Mutations in a nanobody against a bacterial probable Fe(2+)-trafficking protein

The surface this nanobody covers on its target, a probable Fe(2+)-trafficking protein from bacteria, centres on a proline-rich loop and the helix that follows it. It extends to a second patch where another loop leads into a helix. Structures and binding effects described here are all computed predictions, not measurements.

Target sequence: MSRMVNCVKFKTEKEGLDLPPYPGKLGQRIYLEVSKQAWADWMKQQTMFINENRMSVMDPNAREFLEKEMKKFIFGE

Starting nanobody sequence: QVKLEESGGGLVQAGGSLRLSCAASGSVSSIYKEGWFRQAPGKEREFVADIDYTKRKTYYADSVKGRFTIYRDNYKNTVYLQMNSLKPEDTAVYYCNAWPLDLLPDYWGQGTQVTVSS

Here is the predicted structure of the unmutated complex.
Amino acid sequence: MSRMVNCVKFKTEKEGLDLPPYPGKLGQRIYLEVSKQAWADWMKQQTMFINENRMSVMDPNAREFLEKEMKKFIFGE
Amino acid sequence: QVKLEESGGGLVQAGGSLRLSCAASGSVSSIYKEGWFRQAPGKEREFVADIDYTKRKTYYADSVKGRFTIYRDNYKNTVYLQMNSLKPEDTAVYYCNAWPLDLLPDYWGQGTQVTVSS
Repeated sequence: MSRMVNCVKFKTEKEGLDLPPYPGKLGQRIYLEVSKQAWADWMKQQTMFINENRMSVMDPNAREFLEKEMKKFIFGE
Repeated sequence: QVKLEESGGGLVQAGGSLRLSCAASGSVSSIYKEGWFRQAPGKEREFVADIDYTKRKTYYADSVKGRFTIYRDNYKNTVYLQMNSLKPEDTAVYYCNAWPLDLLPDYWGQGTQVTVSS
């Protein structure tokens, strides 16, 4: 039986992540509030952003953009 | 691949101090954040502190602000967590982790036990 969370994206109880998937306090929030499925959906969306915009993940501006889009996708912010 | 090894844990009286170390080895280029989480028995792993190398800032959980200090020794490729004014509530296994720039999987250490007696 895997760890369960009340997923903020799906608004229902779903299987959670095994460990924080993102650094810092935001990573702790994701760990506590975001399901494995919602995070996997975000990872697919992130890959699409990177490919379609030909982003370099080594660029700090790209990471900042991706973090903003992650917050919109997951939390509606 | 990066390997992280924590050390410096132990038993200490309330009000005391400890310094944890997280030594990184292997392919240690391109880490943009390093830090600490902790996990007490029966609780979820929680954020303690980290260093954001791209923003050149440190961040702390509210419960440890003013008592803990995170810093790096670039020569030893080691991150330290200085823990002062320790409380029994700080008792946990402390894990260091590192976050690579290239979206590769993060790295976690094996953990070091900190026990604070009253």

Numbering is sequential along each chain, without an antibody scheme. Every mutation is in the binder and is made in the template, meaning the best design so far.

At the start, the binder's framework residues Phe37, Arg45 and Trp108 cover the target's Leu19 and Pro20, while CDR1 Lys33 and CDR3 Trp99 lie further along the same loop. Framework Phe47 rests on the start of the following helix, and Glu44 and Asp62 form salt bridges with the target's Arg3 and Lys25, respectively. The binder's Tyr32, Leu101 and Leu103 reach the second patch, around target Val57, Met58 and Arg63.

Scoring Asp50Ser suggests much poorer binding to the target. In the template, this CDR2 aspartate hydrogen-bonds to the backbone of target Gly24, at the end of the proline-rich loop. Serine is shorter and uncharged and may not reproduce that interaction, although the variant cannot be placed reliably enough to tell.

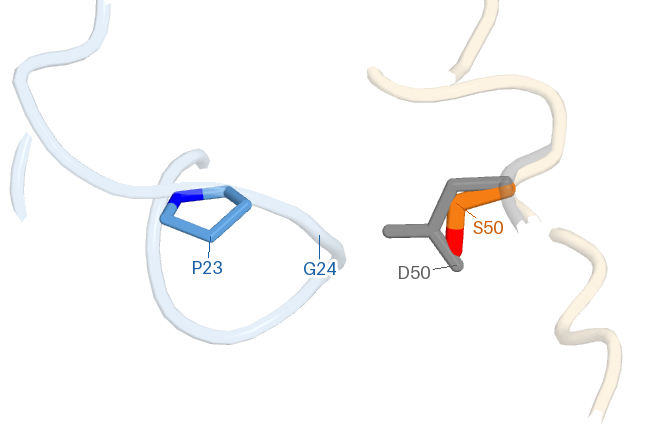
Asp50Ser overlaid on the template's pose near target Pro23 and Gly24, with the old side chain gray, the new one orange and target residues blue. Throughout, dashed lines are the polar contacts of just the one model drawn; the text goes by what most predictions agree on, which may be fewer bonds.

The Asp102Ile variant shows sharply reduced predicted binding. Asp102, in CDR3, only grazes the target's Val57 and Met58. Isoleucine might seem a better match for such hydrophobic neighbours, yet no dependable complex emerges, and the aspartate's faint contacts do not explain the loss.

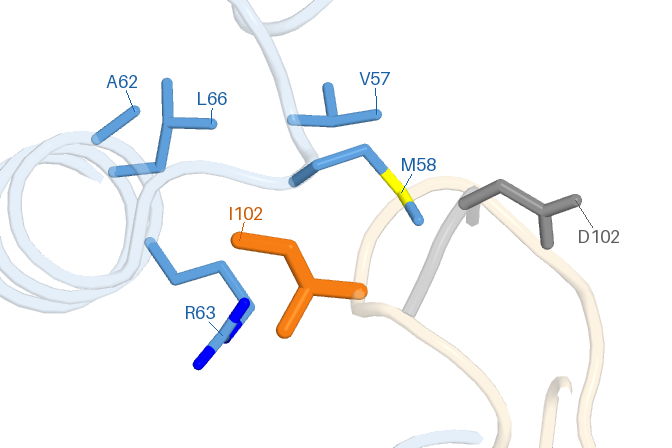
Asp102Ile overlaid on the template's pose, with target Val57, Met58, Ala62, Arg63 and Leu66.

Binding-wise, the Asp50Asn variant is predicted to be severely impaired, and its position on the target is uncertain. Asparagine keeps the size of aspartate and can still form hydrogen bonds, so the negative charge, or the carboxylate's particular way of accepting them, seems to matter beside target Gly24.

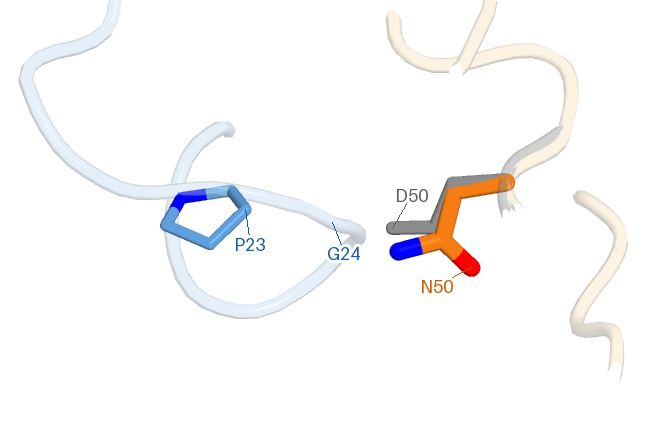
Asp50Asn overlaid on the template's pose, beside target Pro23 and Gly24.

In this binder, Asp50Pro greatly reduces predicted binding and leaves no trustworthy pose. Proline has no polar side chain to offer the backbone of target Gly24, and its ring may also strain the binder's own backbone.

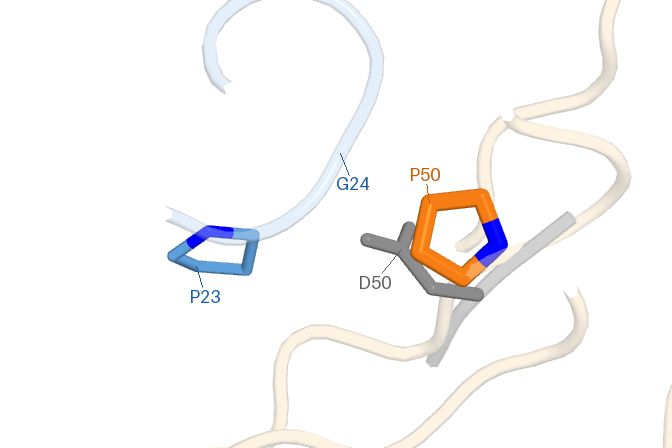
Asp50Pro on the template's pose, with target Pro23 and Gly24.

Once Asp102Trp is in the sequence, affinity is expected to be far lower. A large aromatic ring could in principle reach further over target Val57 and Met58 than aspartate does, but the complex is too uncertain to show any such contact. As with isoleucine, a hydrophobic side chain fails to substitute for the acid.

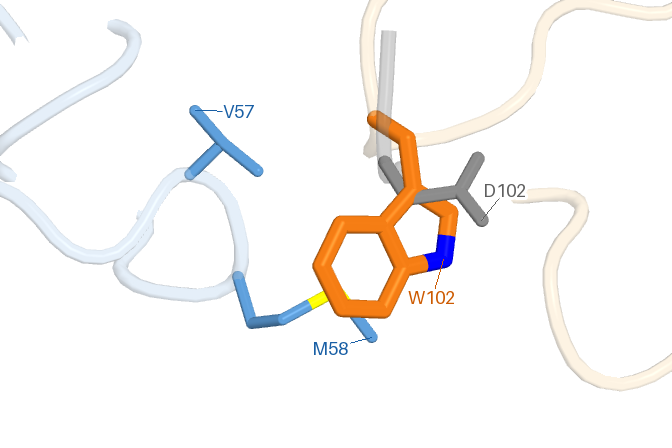
Asp102Trp overlaid on the template's pose, near target Val57 and Met58.

When Trp99Met is introduced into the template, modelled binding is greatly weakened. The CDR3 tryptophan lies against the target's Pro21, Tyr22 and Pro23, whereas the methionine variant has no reliable placement. Flat aromatic faces stack well against proline rings, and a flexible chain is probably a poor substitute here despite being hydrophobic.

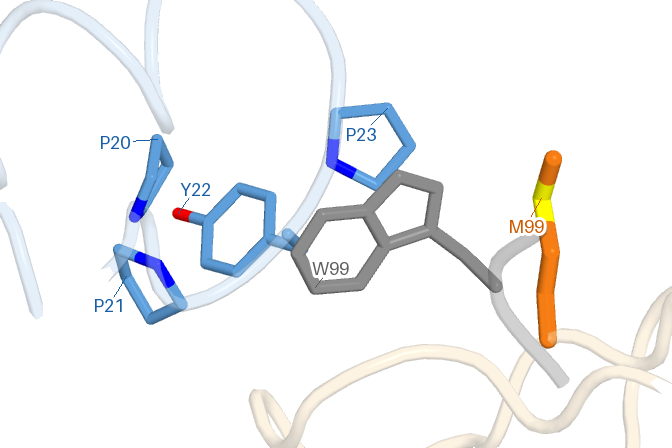
Trp99Met with target Pro20, Pro21, Tyr22 and Pro23.

Scoring Asp102Met suggests far poorer binding, again without a credible pose beside target Val57 and Met58. Branched, aromatic and flexible hydrophobic side chains all fare alike here, which points to the loss of aspartate itself. It may support the shape of CDR3 or keep the loop's surface polar, though the contacts establish neither.

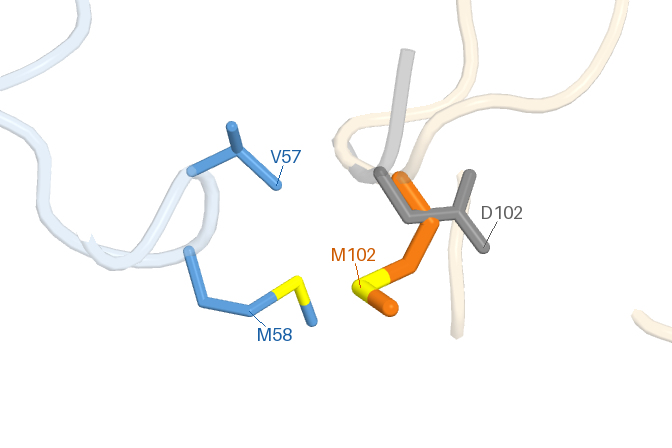
Asp102Met on the template's pose, with target Val57 and Met58.

The Trp99Ser variant shows greatly reduced computed binding and does not settle convincingly on the target. Serine offers almost none of the surface that tryptophan lays against target Pro21, Tyr22 and Pro23. Together with the methionine result, this suggests that the position needs a ring.

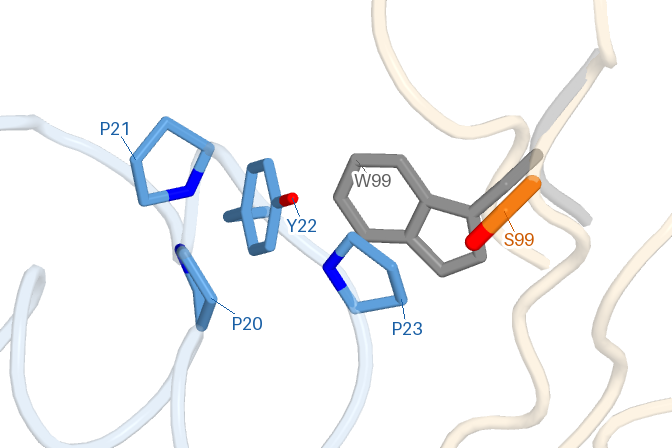
Trp99Ser beside the target's Pro20, Pro21, Tyr22 and Pro23.

For binding, the Asp50Val variant is predicted to be badly impaired, with no well-defined complex. Valine is close to aspartate in size, but its side chain carries no charge and cannot hydrogen-bond to the backbone of target Gly24. Filling the space is apparently not enough.

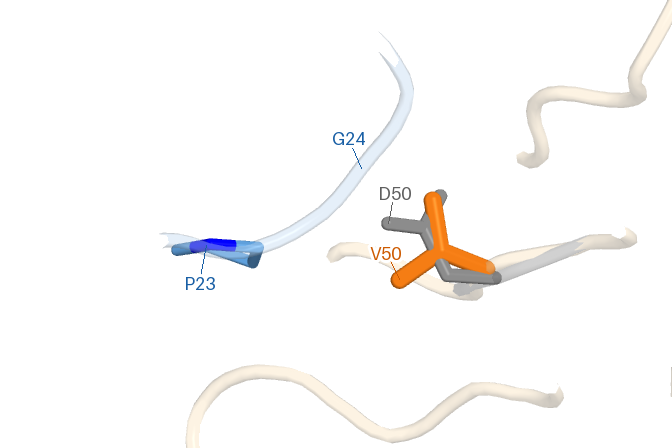
Asp50Val overlaid on the template's pose, near target Pro23 and Gly24.

In this binder, Thr54Gln does not appreciably alter predicted binding. The CDR2 threonine has no consistent contact with the target, while the longer glutamine reaches Pro60 in the helix of the second patch. That added contact brings no evident benefit, so the template keeps threonine.

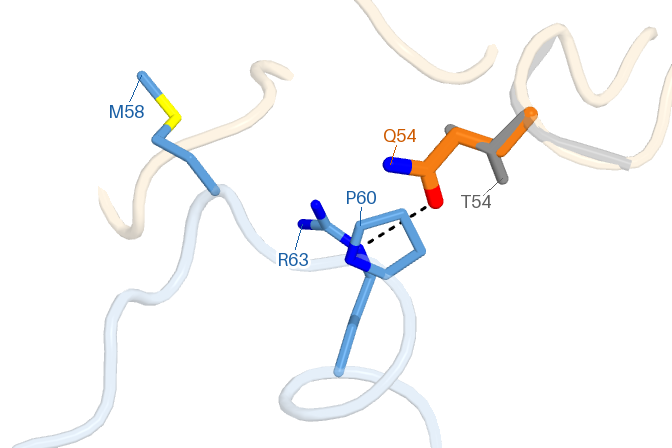
Thr54Gln with target Met58, Pro60 and Arg63.

With Asp50Gln in the sequence, affinity is expected to be much lower, and the pose is again unresolved. Glutamine is polar and has more reach toward target Gly24 than aspartate, but it is neutral, like every other replacement so far at this position.

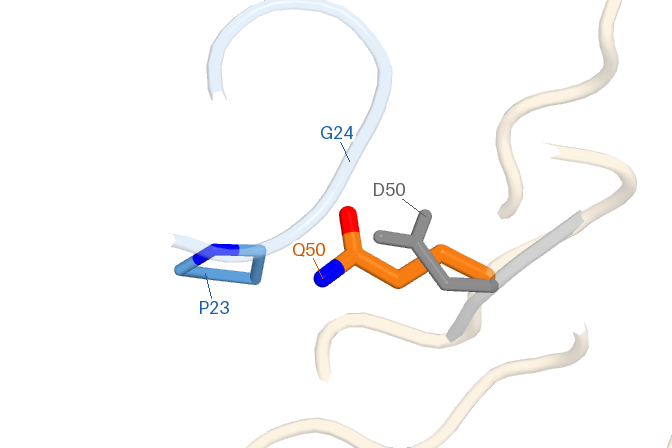
Asp50Gln on the template's pose, beside target Pro23 and Gly24.

When Asp106Met is introduced into the template, predicted binding is improved. This CDR3 aspartate only brushes target Pro20, whereas methionine stretches along Pro20, Pro21, Tyr22 and Pro23. Replacing a charge with a pliable nonpolar chain plausibly suits this run of rings. Elsewhere, binder Phe37 gains contact with target Gln28 and binder Glu44 settles against target Tyr31, while binder Trp99 and Leu101 lose touch with target Pro21 and Arg63, respectively. Met106 becomes part of the template.

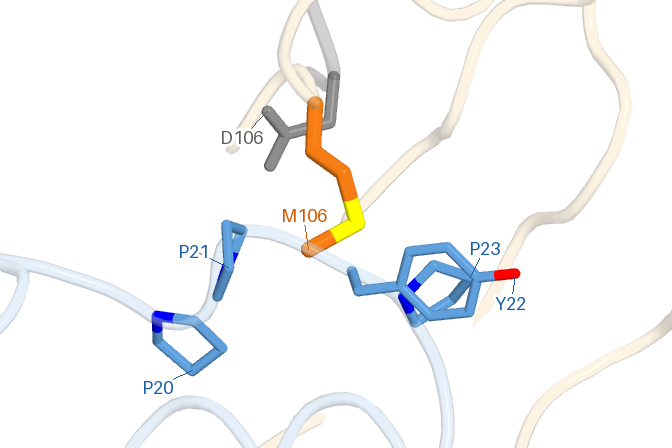
Asp106Met with target Pro20, Pro21, Tyr22 and Pro23.

Scoring Leu101Val suggests essentially unchanged binding. Both side chains meet the target's Met58 from this CDR3 position, so the smaller hydrophobic residue appears to suffice without adding anything. Leucine stays.

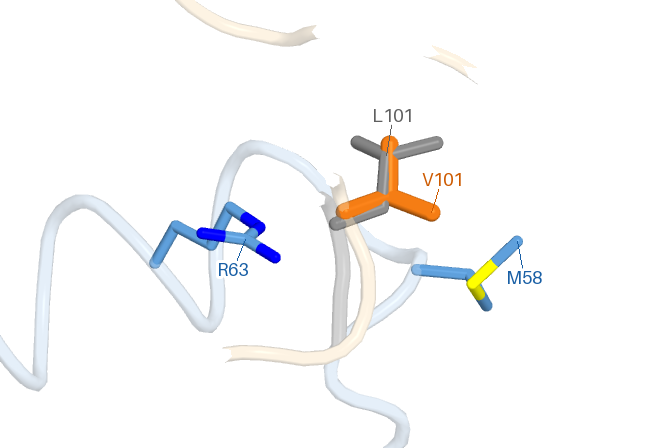
Leu101Val near target Met58 and Arg63.

The Asn97Tyr variant shows improved predicted binding. Asparagine, at the base of CDR3, hardly reaches target Pro23. Tyrosine rests against that proline and hydrogen-bonds to the backbone of Gly24, a pairing of ring and hydroxyl that seems well matched to the end of the loop. Binder Asp50 gives up its own bond to Gly24, and a hydrogen bond between binder Thr54 and target Arg63, present in the current template, is also lost. Tyr97 is carried forward alongside Met106.

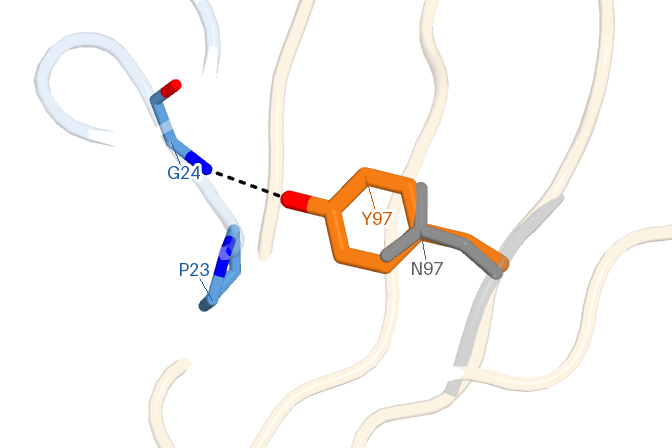
Asn97Tyr with target Pro23 and Gly24.

Binding-wise, the Leu101Val variant of this updated template is predicted to be about the same. Valine again preserves the contact with target Met58, and binder Arg45 picks up one with target Pro20, to no clear advantage. The position tolerates the shorter chain in both backgrounds, and leucine is retained.

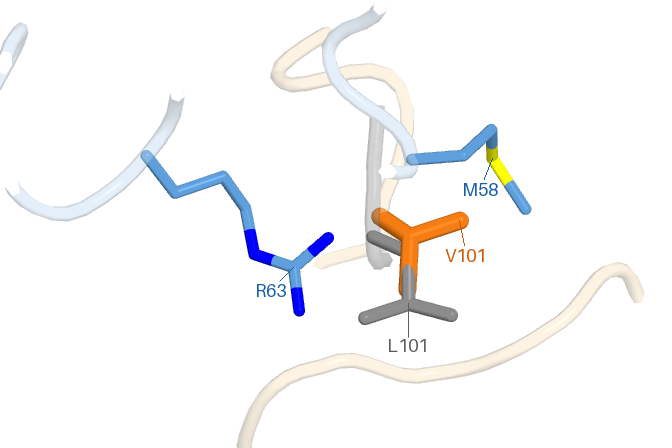
Leu101Val in the updated template, with target Met58 and Arg63.

In this binder, Trp99Phe boosts predicted binding. Phenylalanine keeps the contacts that tryptophan now makes with target Tyr22 and Pro23. Binder Arg45 also meets target Pro20, and binder Thr54 regains its hydrogen bond to target Arg63. The smaller ring may fit more easily now that Tyr97 and Met106 share the same loop, while keeping the aromatic face that methionine and serine lack. Phe99 joins the template, though its benefit is shown only in this background.

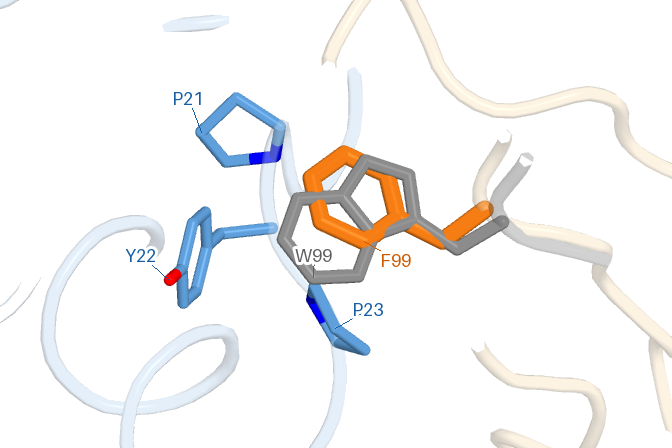
Trp99Phe with target Pro21, Tyr22 and Pro23.

Once Met106Leu is in the sequence, affinity is expected to be about unchanged. Methionine here touches target Pro21, Tyr22 and Pro23, while leucine keeps only Tyr22. Nonpolar character may therefore count for more than the extent of the contact. Methionine remains in the template.

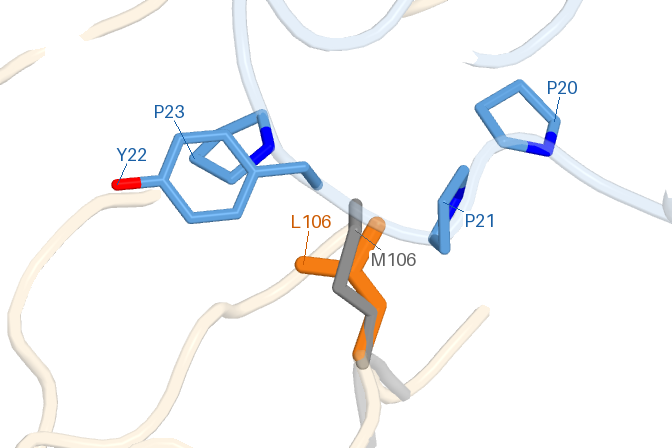
Met106Leu beside target Pro20, Pro21, Tyr22 and Pro23.

When Tyr97Trp is introduced into the template, modelled binding is weakened. Tryptophan still lies against target Pro23 but lacks tyrosine's hydrogen bond to the Gly24 backbone. This suggests that the hydroxyl contributes, although the bulkier ring could also be a poorer fit. Tyrosine is kept.

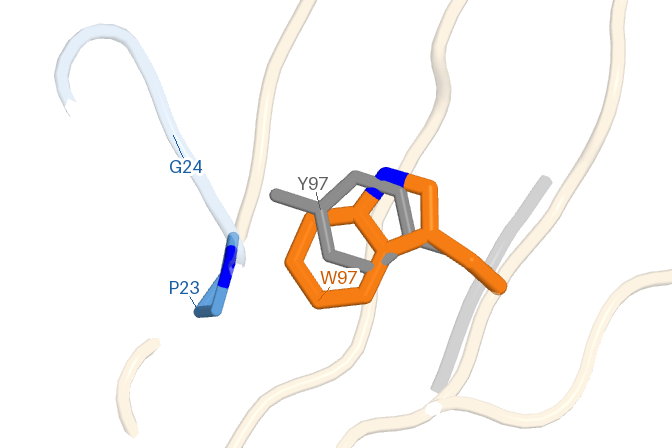
Tyr97Trp with target Pro23 and Gly24.

Scoring Asp50Gly suggests much poorer binding, with no dependable pose. In this template Asp50 only skims target Pro23 and Gly24, so its original hydrogen bond cannot be the whole reason it matters. The carboxylate may help organise the binder's own surface, and glycine may also loosen the backbone, but the target contacts leave the result unexplained.

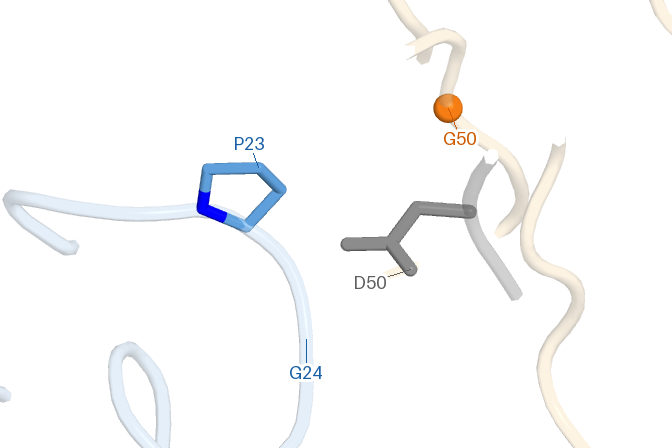
Asp50Gly overlaid on the template's pose, near target Pro23 and Gly24.

The best design overall is Asn97Tyr/Trp99Phe/Asp106Met. Its predicted binding is far better than that of the starting nanobody, and its interface is modelled with confidence.

Final nanobody sequence: QVKLEESGGGLVQAGGSLRLSCAASGSVSSIYKEGWFRQAPGKEREFVADIDYTKRKTYYADSVKGRFTIYRDNYKNTVYLQMNSLKPEDTAVYYCYAFPLDLLPMYWGQGTQVTVSS

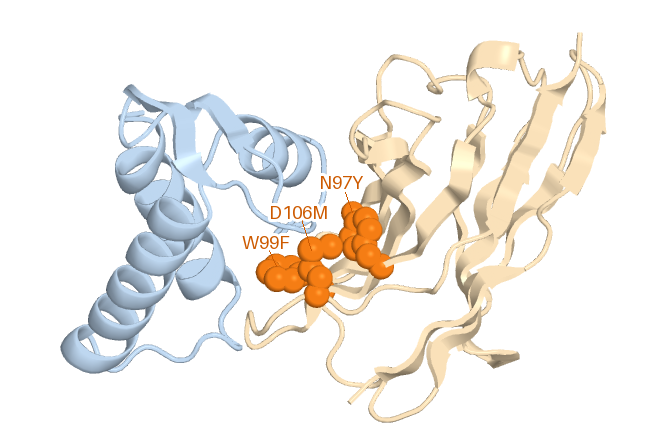
The whole final complex, with the target pale blue, the binder pale orange and the side chains that differ from the start shown as orange spheres.

The predictions favor a binder that covers the target's proline-rich loop with aromatic and nonpolar side chains. Binder position 97 does best with tyrosine, which both lies on target Pro23 and bonds to the Gly24 backbone. Position 99 calls for an aromatic ring against target Tyr22 and Pro23, with phenylalanine preferred once Tyr97 and Met106 are present. Position 106 suits a hydrophobic chain, methionine or leucine. At the second patch, leucine or valine at binder position 101 serves equally against target Met58.

Around this core, the final model retains framework contacts from Phe37, Arg45, Phe47 and Trp108. It also has salt bridges from binder Glu44, Lys55 and Asp62 to target Arg3, Glu64 and Lys25, respectively. None of these binder residues is mutated here, so their individual worth is unknown.

The predictions argue against a nonaromatic residue at binder position 99, tryptophan at 97, neutral replacements for Asp50 and hydrophobic replacements for Asp102. Both aspartates are best kept even where they make little contact with the target, since every substitution tried for either one causes a large loss in predicted binding.